Q: The target is a DUF2312 domain-containing protein from Hyphomicrobiales: MDKTTLLTLFTEARRRAEAGDLDIMAQYEIIRELEKQGLPSEKARAILARLIEAQDIDLAEMERLLDVMDQG

The starting antibody Fv, numbered sequentially along each chain, is: VH: EVQLQESGPSLVKPSQTLSLTCSVTGVFEHQPWWNWIRKFPGNKFEYMGYIINFGRTNYNPSLKSRISFTRDTSKNQFYLKLNSVTTEDTATYYCAIGAIVIWGAGTTVTVSS VL: DVVMTQSPVSLPVSLGDQASISCRSSQSILDDDGDSYLHWFLQKPGQSPKLLIYKVSNLLSGVPDRFSGSGSGTDFTFKISRVEAEDLGVYFCFQYFGRYYTFGGGTKLEIK

The predicted pose of the binder on its target:
């Protein structure tokens, strides 16, 4: 895989992880507000767990691509 | 609500190692992505690199031989070491999380005899 | 390396004026999807940097709509339609295409 393709794939994975940060921060605000009001937050925390899991996939792809690029 | 605070020495002598700590406070249970950035006198920023999830680092090539990042996820802390400093390393050092969305207030480090 | 050139270095304004800041990259930062990887942030005196606009033109939540961004490829513009006192500080562009970020030199927005 050439260097331009590796950089593009890395940039795309980082972009998805960046969007994940924004989604996770928004979800933390929802949870924080629910818990401040003493309302149930279990469903909101389940959504957060799924967002974190999705971001971890993108971060792992960033790591894999860095390893490939650094071996060259 | 999430806040980052840098801490460490404000004065370091040339040839020594600069060690800084970034601490996170607030309710933010997952911190997979940590960055260091510095700002030189004259408003010039330099991105230093990051560490993510499983300990993988990505350093700015200009610093690669002198820099290391580590973390302690149980303490929500992120660490910078910069070896063999010179007066040119005098800067304000910032930590940031994610894709540099939330930044700390910065800590100013002077390298001087 | 992608060099970011920002102008002007200093922008004196009266309150209520429109402000316009330019940022130019030494090479295209446009990806295959047509997105340019350029952000804008503000650092007020004594405060942390704060991201205002991501991917050229997208305002972060809570950022007033008097701020806007435009451009593509190599030439980018940040505008404030009516400057307020809370807008004063130093504005920076930065690009994040590839492995690490590079920053513009900053534009100080100050009272004339």
């Amino acid at each position: 895989m050439d260097k331009t393709t590796l950089l593009t794939l890395f940039t795309e994975a980082r972009r998805r992880a960046e969007a994940g940060d924004l989604d996770i921060m928004a979800q933390y605000e929802i949870i924080r507000e629910l818990e401040k009001q003493g309302l149930p937050s279990e469903k909101a925390r389940a959504i957060l767990a799924r967002l974190i899991e999705a971001q971890d996939i993108d971060l792992a792809e960033m790591e894999r691509l860095l390893d490939v690029m650094d071996q060259g | 609500e999430v806040q980052l605070q840098e801490s460490g020495p404000s004065l370091v002598k040339p040839s020594q190692t600069l060690s800084l700590t970034c601490s996170v406070t607030g309710v933010f249970e997952h911190q997979p992505w940590w960055n260091w950035i510095r700002k030189f006198p004259g408003n010039k920023f330099e991105y230093m690199g990051y560490i993510i999830n499983f300990g993988r680092t990505n350093y700015n090539p200009s610093l690669k031989s002198r820099i290391s990042f580590t973390r302690d996820t149980s303490k929500n802390q992120f660490y910078l070491k910069l070896n063999s400093v010179t007066t040119e390393d005098t800067a304000t050092y910032y930590c940031a999380i994610g894709a540099i969305v939330i930044w700390g207030a910065g800590t100013t480090v002077t390298v001087s005899s | 390396d992608v060099v970011m050139t920002q102008s002007p270095v200093s922008l004196p304004v009266s309150l209520g004026d429109q402000a316009s800041i330019s940022c130019r990259s030494s090479q295209s930062i446009l990806d295959d999807d047509g997105d340019s990887y350029l952000h804008w942030f503000l650092q007020k005196p004594g405060q942390s940097p704060k991201l205002l606009i991501y991917k050229v033109s997208n305002l972060l939540s809570g950022v007033p709509d008097r701020f806007s961004g435009s451009g593509s490829g190599t030439d980018f513009t940040f505008k404030i339609s009516r400057v307020e006192a809370e807008d004063l500080g130093v504005y920076f562009c930065f690009q994040y295409f590839g492995r690490y970020y590079t920053f513009g030199g900053g534009t100080k927005l100050e009272i004339k």

A: Every structure here is computed, and every statement about binding rests on a prediction of the interface, not a measurement.

Q: The first trial pairs heavy P32→S with light R99→Y. The proline rests on target L59, while the arginine lies against target F10, L66 and M69 and forms a salt bridge with D70. What happens?

A: Predicted binding is essentially unchanged, so neither mutation is kept. The serine hydrogen-bonds to target D56 and the tyrosine meets L7, perhaps offsetting the lost contacts.

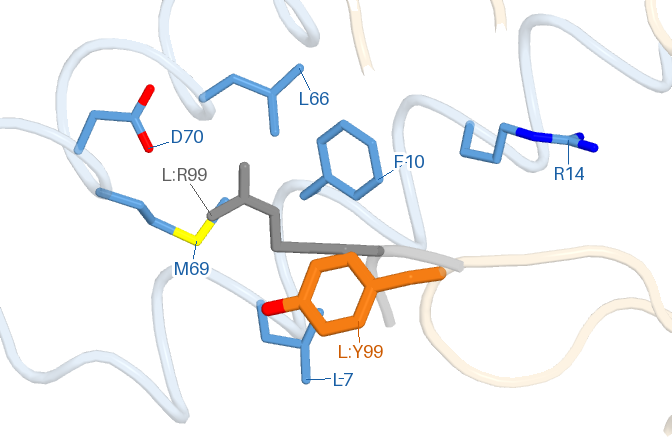
Light R99→Y near target L7, F10, L66, M69 and D70, with the old side chain gray, the new one orange and target residues blue. Each close-up shows one of several predicted models, with close polar atoms joined by dashes; the description keeps to bonds found in a majority of the models.

Q: What about light Y54→A, at a framework position that only grazes target L22?

A: It makes little difference to predicted binding and is not kept. Alanine also grazes L22, so the ring seems to contribute little in this pose.

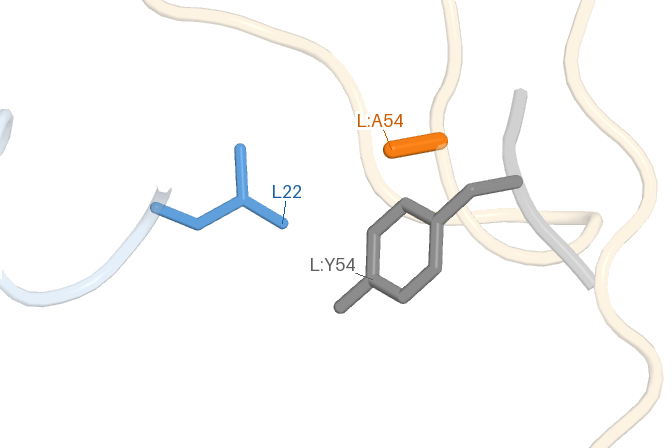
Light Y54→A beside target L22.

Q: Next come heavy A99→P, light D31→E and light R99→P. The alanine touches target E18 and bonds to D21 through its backbone, the aspartate pairs with target R15 near E12, and the arginine bridges to D70.

A: These are predicted to destabilize the complex greatly and are discarded. No reliable pose emerges. Proline lacks a backbone NH and restricts loop shape, which could disturb either CDR3, but no single mutation can be blamed.

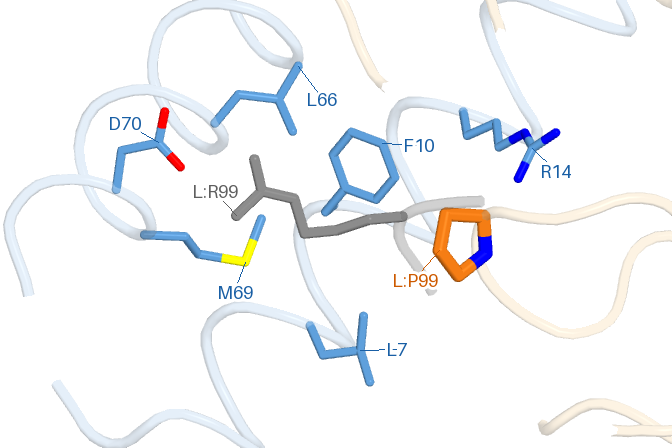
Light R99→P with target F10, L66, M69 and D70.

Q: How do heavy H30→V and P32→I fare? The histidine touches target I52 and makes a backbone hydrogen bond to Y28; the proline sits on L59.

A: Predicted binding stays about level, and the starting sequence remains the working design. Valine finds target I24, while isoleucine has no lasting partner. The original contacts appear dispensable here.

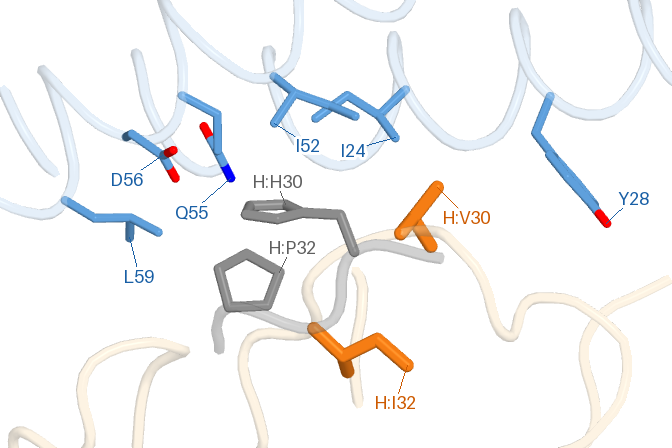
Heavy H30→V and P32→I near target I24, Y28, I52 and L59.

Q: Consider heavy F28→Q, I52→N and R56→L. The phenylalanine contacts target I24 and Y28, the isoleucine L59 and E63, and the arginine lies along E63 and L66 while pairing with D67 and D70.

A: Predicted binding is reduced, so all are dropped. The pose is too uncertain to read, though making greasy residues polar and removing a positive charge beside an acidic patch could each cost something.

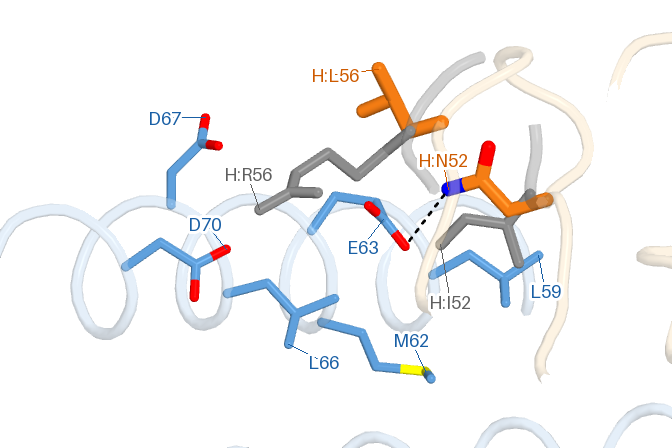
Heavy R56→L and I52→N near target L59, E63, L66, D67 and D70.

Q: And heavy H30→T with Q31→H? H30 touches target Y28 and I52, while Q31 has no consistent contact.

A: This pair is predicted to stabilize the complex greatly and enters the working design. Heavy H31 hydrogen-bonds to target D21 and Y28 and nestles against I24, M25 and Y28; T30 only brushes target I52. Heavy V2, G26 and V27 also gain contacts. A ring with polar nitrogens plausibly suits this mixed acidic and greasy surface, although the trial cannot separate the two mutations.

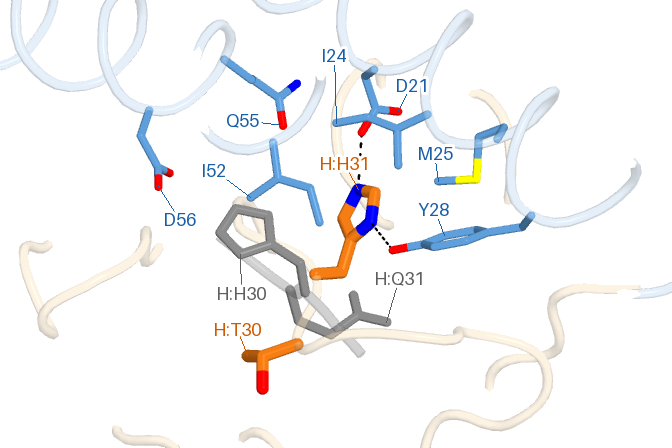
Heavy Q31→H and H30→T among target D21, I24, M25, Y28 and I52.

Q: Now take heavy P32→F and light Y96→T. The proline currently touches target I24 and Q55. The tyrosine lies against target R14 and E18, with a backbone bond to R14.

A: Predicted binding falls sharply, and the working design stands. Phenylalanine reaches target D21, I24, M25 and Y28, but heavy V2, F28 and E29 lose contacts, and threonine keeps only the backbone bond. A rearranged CDR-H1 and the missing tyrosine ring may both matter.

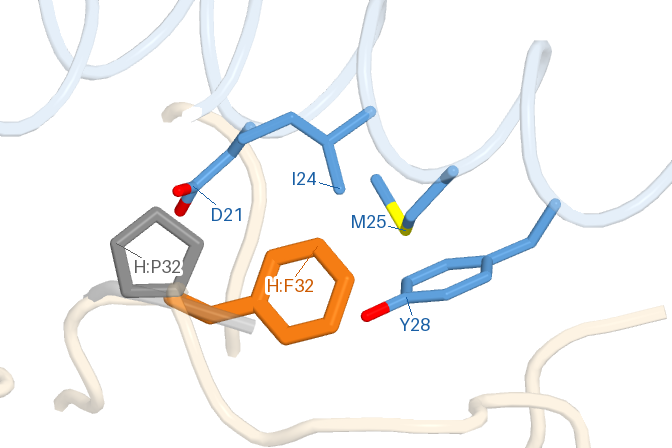
Heavy P32→F near target D21, I24, M25 and Y28, with the old binder laid onto the new pose.

Q: What if heavy P32→F comes with heavy I52→V and R56→G? Besides the proline's contacts, this involves an isoleucine against target L59 and E63 and an arginine paired with E63 and D67.

A: The set is predicted to destabilize the complex severely and is not kept. Phenylalanine finds no stable partner, valine just reaches L59, and glycine offers only a backbone bond to E63. Losing the salt bridges is one plausible cost.

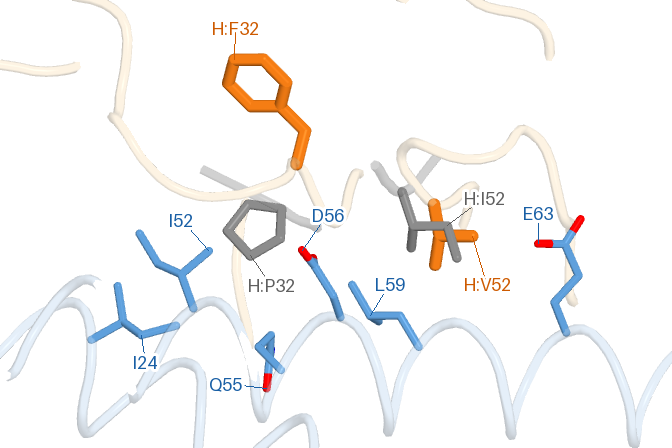
Heavy P32→F and I52→V near target I24, Q55, L59 and E63.

Q: Another trial combines heavy I52→V, heavy I100→L and light F97→V. I52 touches target L59 and E63, I100 has no regular partner, and F97 rests on target T11.

A: Predicted binding is improved, and all three join the working design. The new residues do little directly: heavy V52 skims target E63, light V97 skims T11 and R15, and heavy L100 remains unengaged. The pose shifts, bringing heavy P32 to target D21, W33 to M62 and R56 to L66, while heavy V2, G26 and V27 let go. Smaller side chains may permit better seating, but the credit is shared.

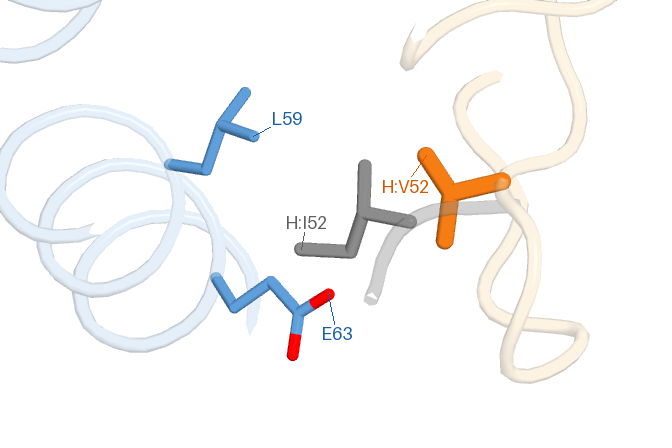
Heavy I52→V beside target L59 and E63.

Q: What follows from heavy P32→F, N53→G and V101→T? The proline now touches target D21 and L59, the asparagine nothing consistently, and the valine L22 and M25.

A: There is a large drop in predicted binding, so none carries forward. Phenylalanine meets target D21, I24 and M25, glycine makes no steady contact, and threonine retains only L22. Hydrogen bonds from heavy H31 and A99 to D21 disappear, as does light H39's bond to E18, suggesting a disturbed polar core.

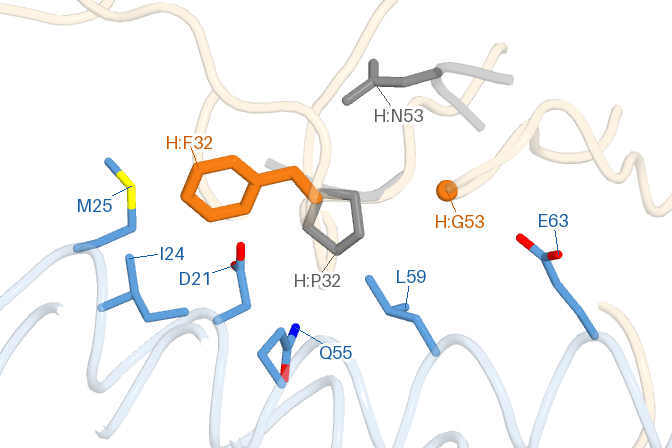
Heavy P32→F and N53→G near target D21, I24, M25 and L59.

Q: How about light L60→A and R99→E? The leucine is at the edge of target M25, and the arginine pairs with D70.

A: Predicted binding is much reduced, and both are set aside. Alanine loses touch, glutamate only brushes target F10 and L66, and a shift in pose costs heavy P32 and W33 contacts. Repulsion from D70 is a reasonable suspect, since uncharged tyrosine was tolerated here earlier.

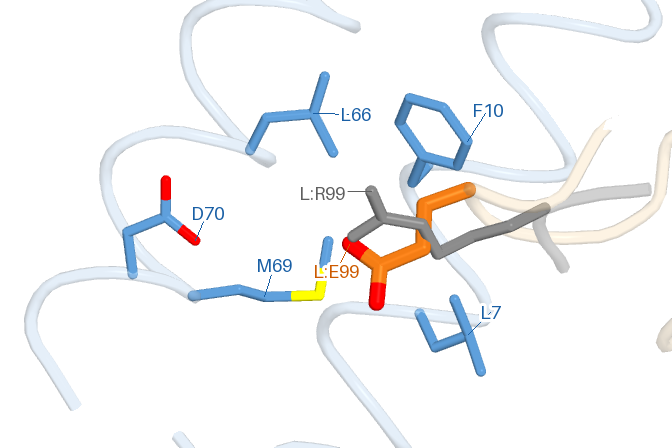
Light R99→E near target F10, L66 and D70.

Q: What does heavy V101→T do alone, replacing the valine against target L22 and M25?

A: It is predicted to destabilize the complex, so valine stays. Threonine hydrogen-bonds to target D21 and keeps M25, but loses L22. The two side chains are similar in size, which suggests that this greasy patch prefers a methyl to a hydroxyl.

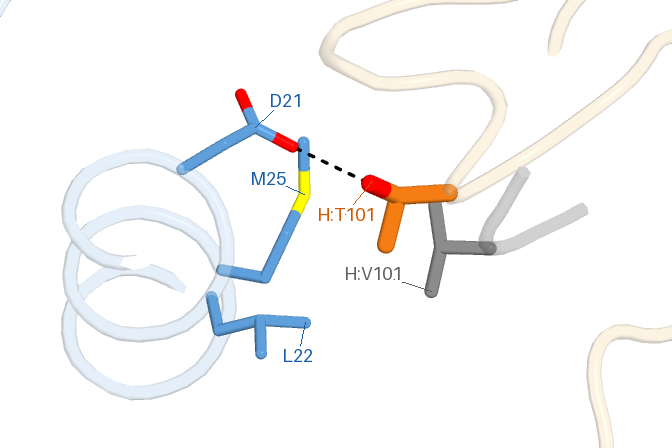
Heavy V101→T with target D21, L22 and M25.

Q: Suppose heavy P32→F is paired with heavy W33→I. The proline touches target D21 and L59, and the tryptophan spans R14, A17, E18, L59 and M62.

A: Predicted binding holds roughly steady, and the working design is retained. In a shifted pose, phenylalanine contacts target D21, I24 and M25, while isoleucine keeps A17, L59 and M62 and adds a backbone bond to D21. Shrinking position 33 may make room for the neighboring ring.

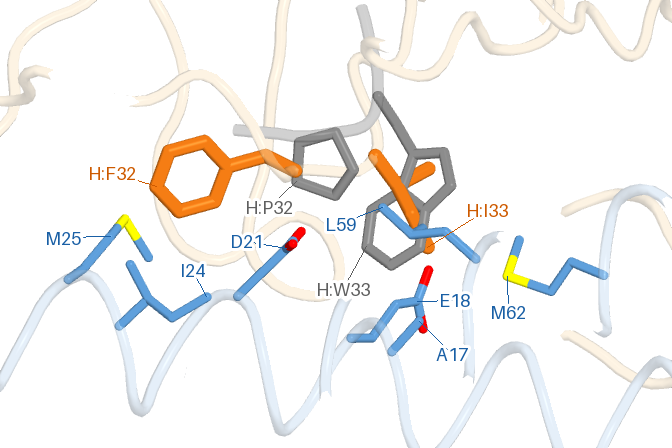
Heavy W33→I and P32→F among target A17, D21, I24, M25, L59 and M62.

Q: And light D32→S, where the aspartate sits close to the similarly charged target E12?

A: This mutation is predicted to stabilize the complex and is adopted. Serine hydrogen-bonds to E12 through both side chain and backbone. Elsewhere, heavy F54 gains target E63 and light Y54 gains D23. The likely explanation is that repulsion gives way to hydrogen bonding.

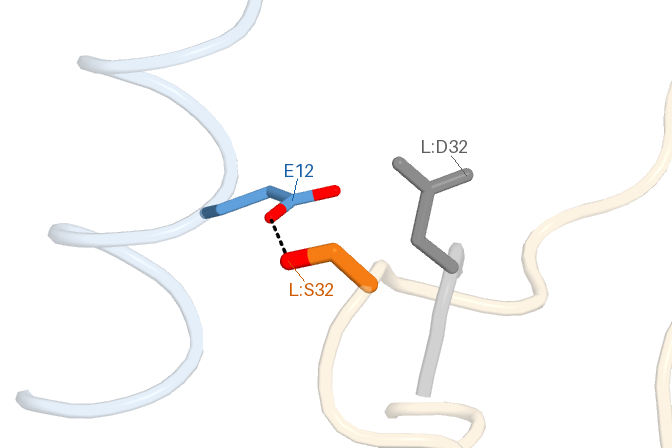
Light D32→S beside target E12.

Q: Take heavy W33→V with light R99→E. The tryptophan covers target R14, A17, E18, L59 and M62, and the arginine pairs with D70.

A: Predicted binding is far weaker, so both are rejected. Neither new residue holds a contact, the pose moves, and light S32 loses its backbone bond to target E12. Valine may be too small to fill the space, and glutamate may again be repelled.

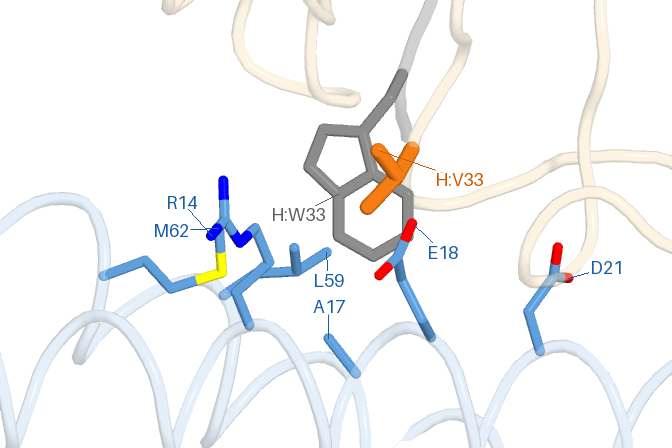
Heavy W33→V near target R14, A17, E18, L59 and M62.

Q: What about heavy P32→F, F54→G and V101→T? The old residues touch target D21 and L59, E63, and L22 and M25, respectively.

A: Together they are predicted to destabilize the complex markedly, leaving the working design as it is. F32 meets target D21 and M25, G54 loses contact, and T101 keeps only L22. Heavy H31's bond to D21 and R56's bridge to E63 go too. The threonine, unfavorable alone, probably explains part of this.

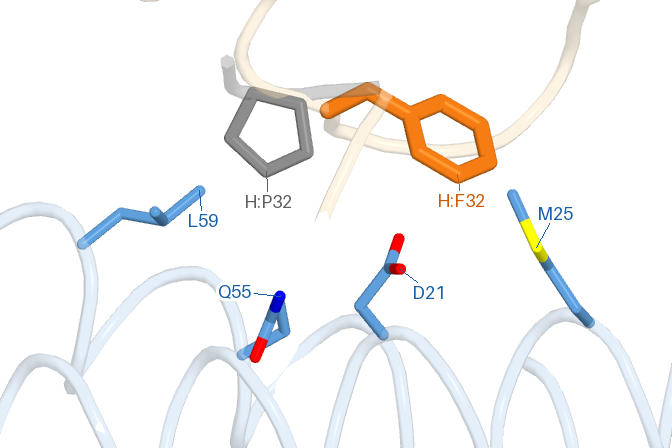
Heavy P32→F near target D21, M25 and L59.

Q: Then there are heavy P32→F, heavy N53→G and light Y96→T. The proline touches target D21 and L59, the asparagine has no fixed partner, and the tyrosine lies on R14 with a backbone bond to R15.

A: Predicted binding is greatly reduced, and none is kept. Phenylalanine contacts target D21, I24 and M25, glycine grazes L59, and threonine retains just the backbone bond. The pose shifts, and heavy H31 and A99 lose their bonds to D21, possibly displaced by the new ring.

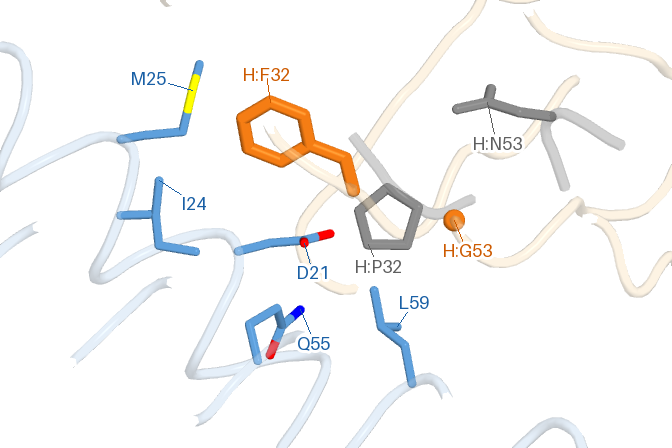
Heavy P32→F and N53→G near target D21, I24, M25 and L59.

Q: Which design is best overall?

A: The one carrying heavy H30→T, Q31→H, I52→V and I100→L with light D32→S and F97→V. Its predicted binding is far better than the start's, and its modelled interface is confident.

Its sequence is: VH: EVQLQESGPSLVKPSQTLSLTCSVTGVFETHPWWNWIRKFPGNKFEYMGYIVNFGRTNYNPSLKSRISFTRDTSKNQFYLKLNSVTTEDTATYYCAIGALVIWGAGTTVTVSS VL: DVVMTQSPVSLPVSLGDQASISCRSSQSILDSDGDSYLHWFLQKPGQSPKLLIYKVSNLLSGVPDRFSGSGSGTDFTFKISRVEAEDLGVYFCFQYVGRYYTFGGGTKLEIK

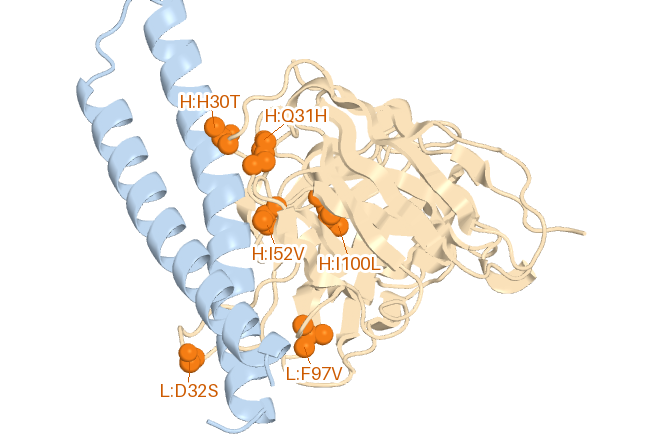
The whole final complex, with the target pale blue, the binder pale orange and side chains that differ from the start as orange spheres.

Q: What does this target want from a binder?

A: The predictions favor polar partners for its helical face around E18 and D21: histidine at heavy 31 and the heavy A99 backbone for D21, and light H39 and Y101 for E18. Greasy patches are covered by heavy W33 at target A17, L59 and M62 and by a nonpolar heavy V101 at L22 and M25. Light Y96 lies against target R14.

Charges are best matched locally, with heavy R56 facing target E63 and D67, light R99 facing D70, and light D31 facing R15. Beside target E12, a neutral hydrogen-bond donor at light 32 is favored over aspartate.

The clearest things to avoid are that aspartate and threonine at heavy 101, each tested by a single mutation. Combined mutations also argue, less directly, against glutamate at light 99, threonine at light 96, removing heavy R56, proline at heavy or light 99, and phenylalanine at heavy 32 while W33 remains beside it.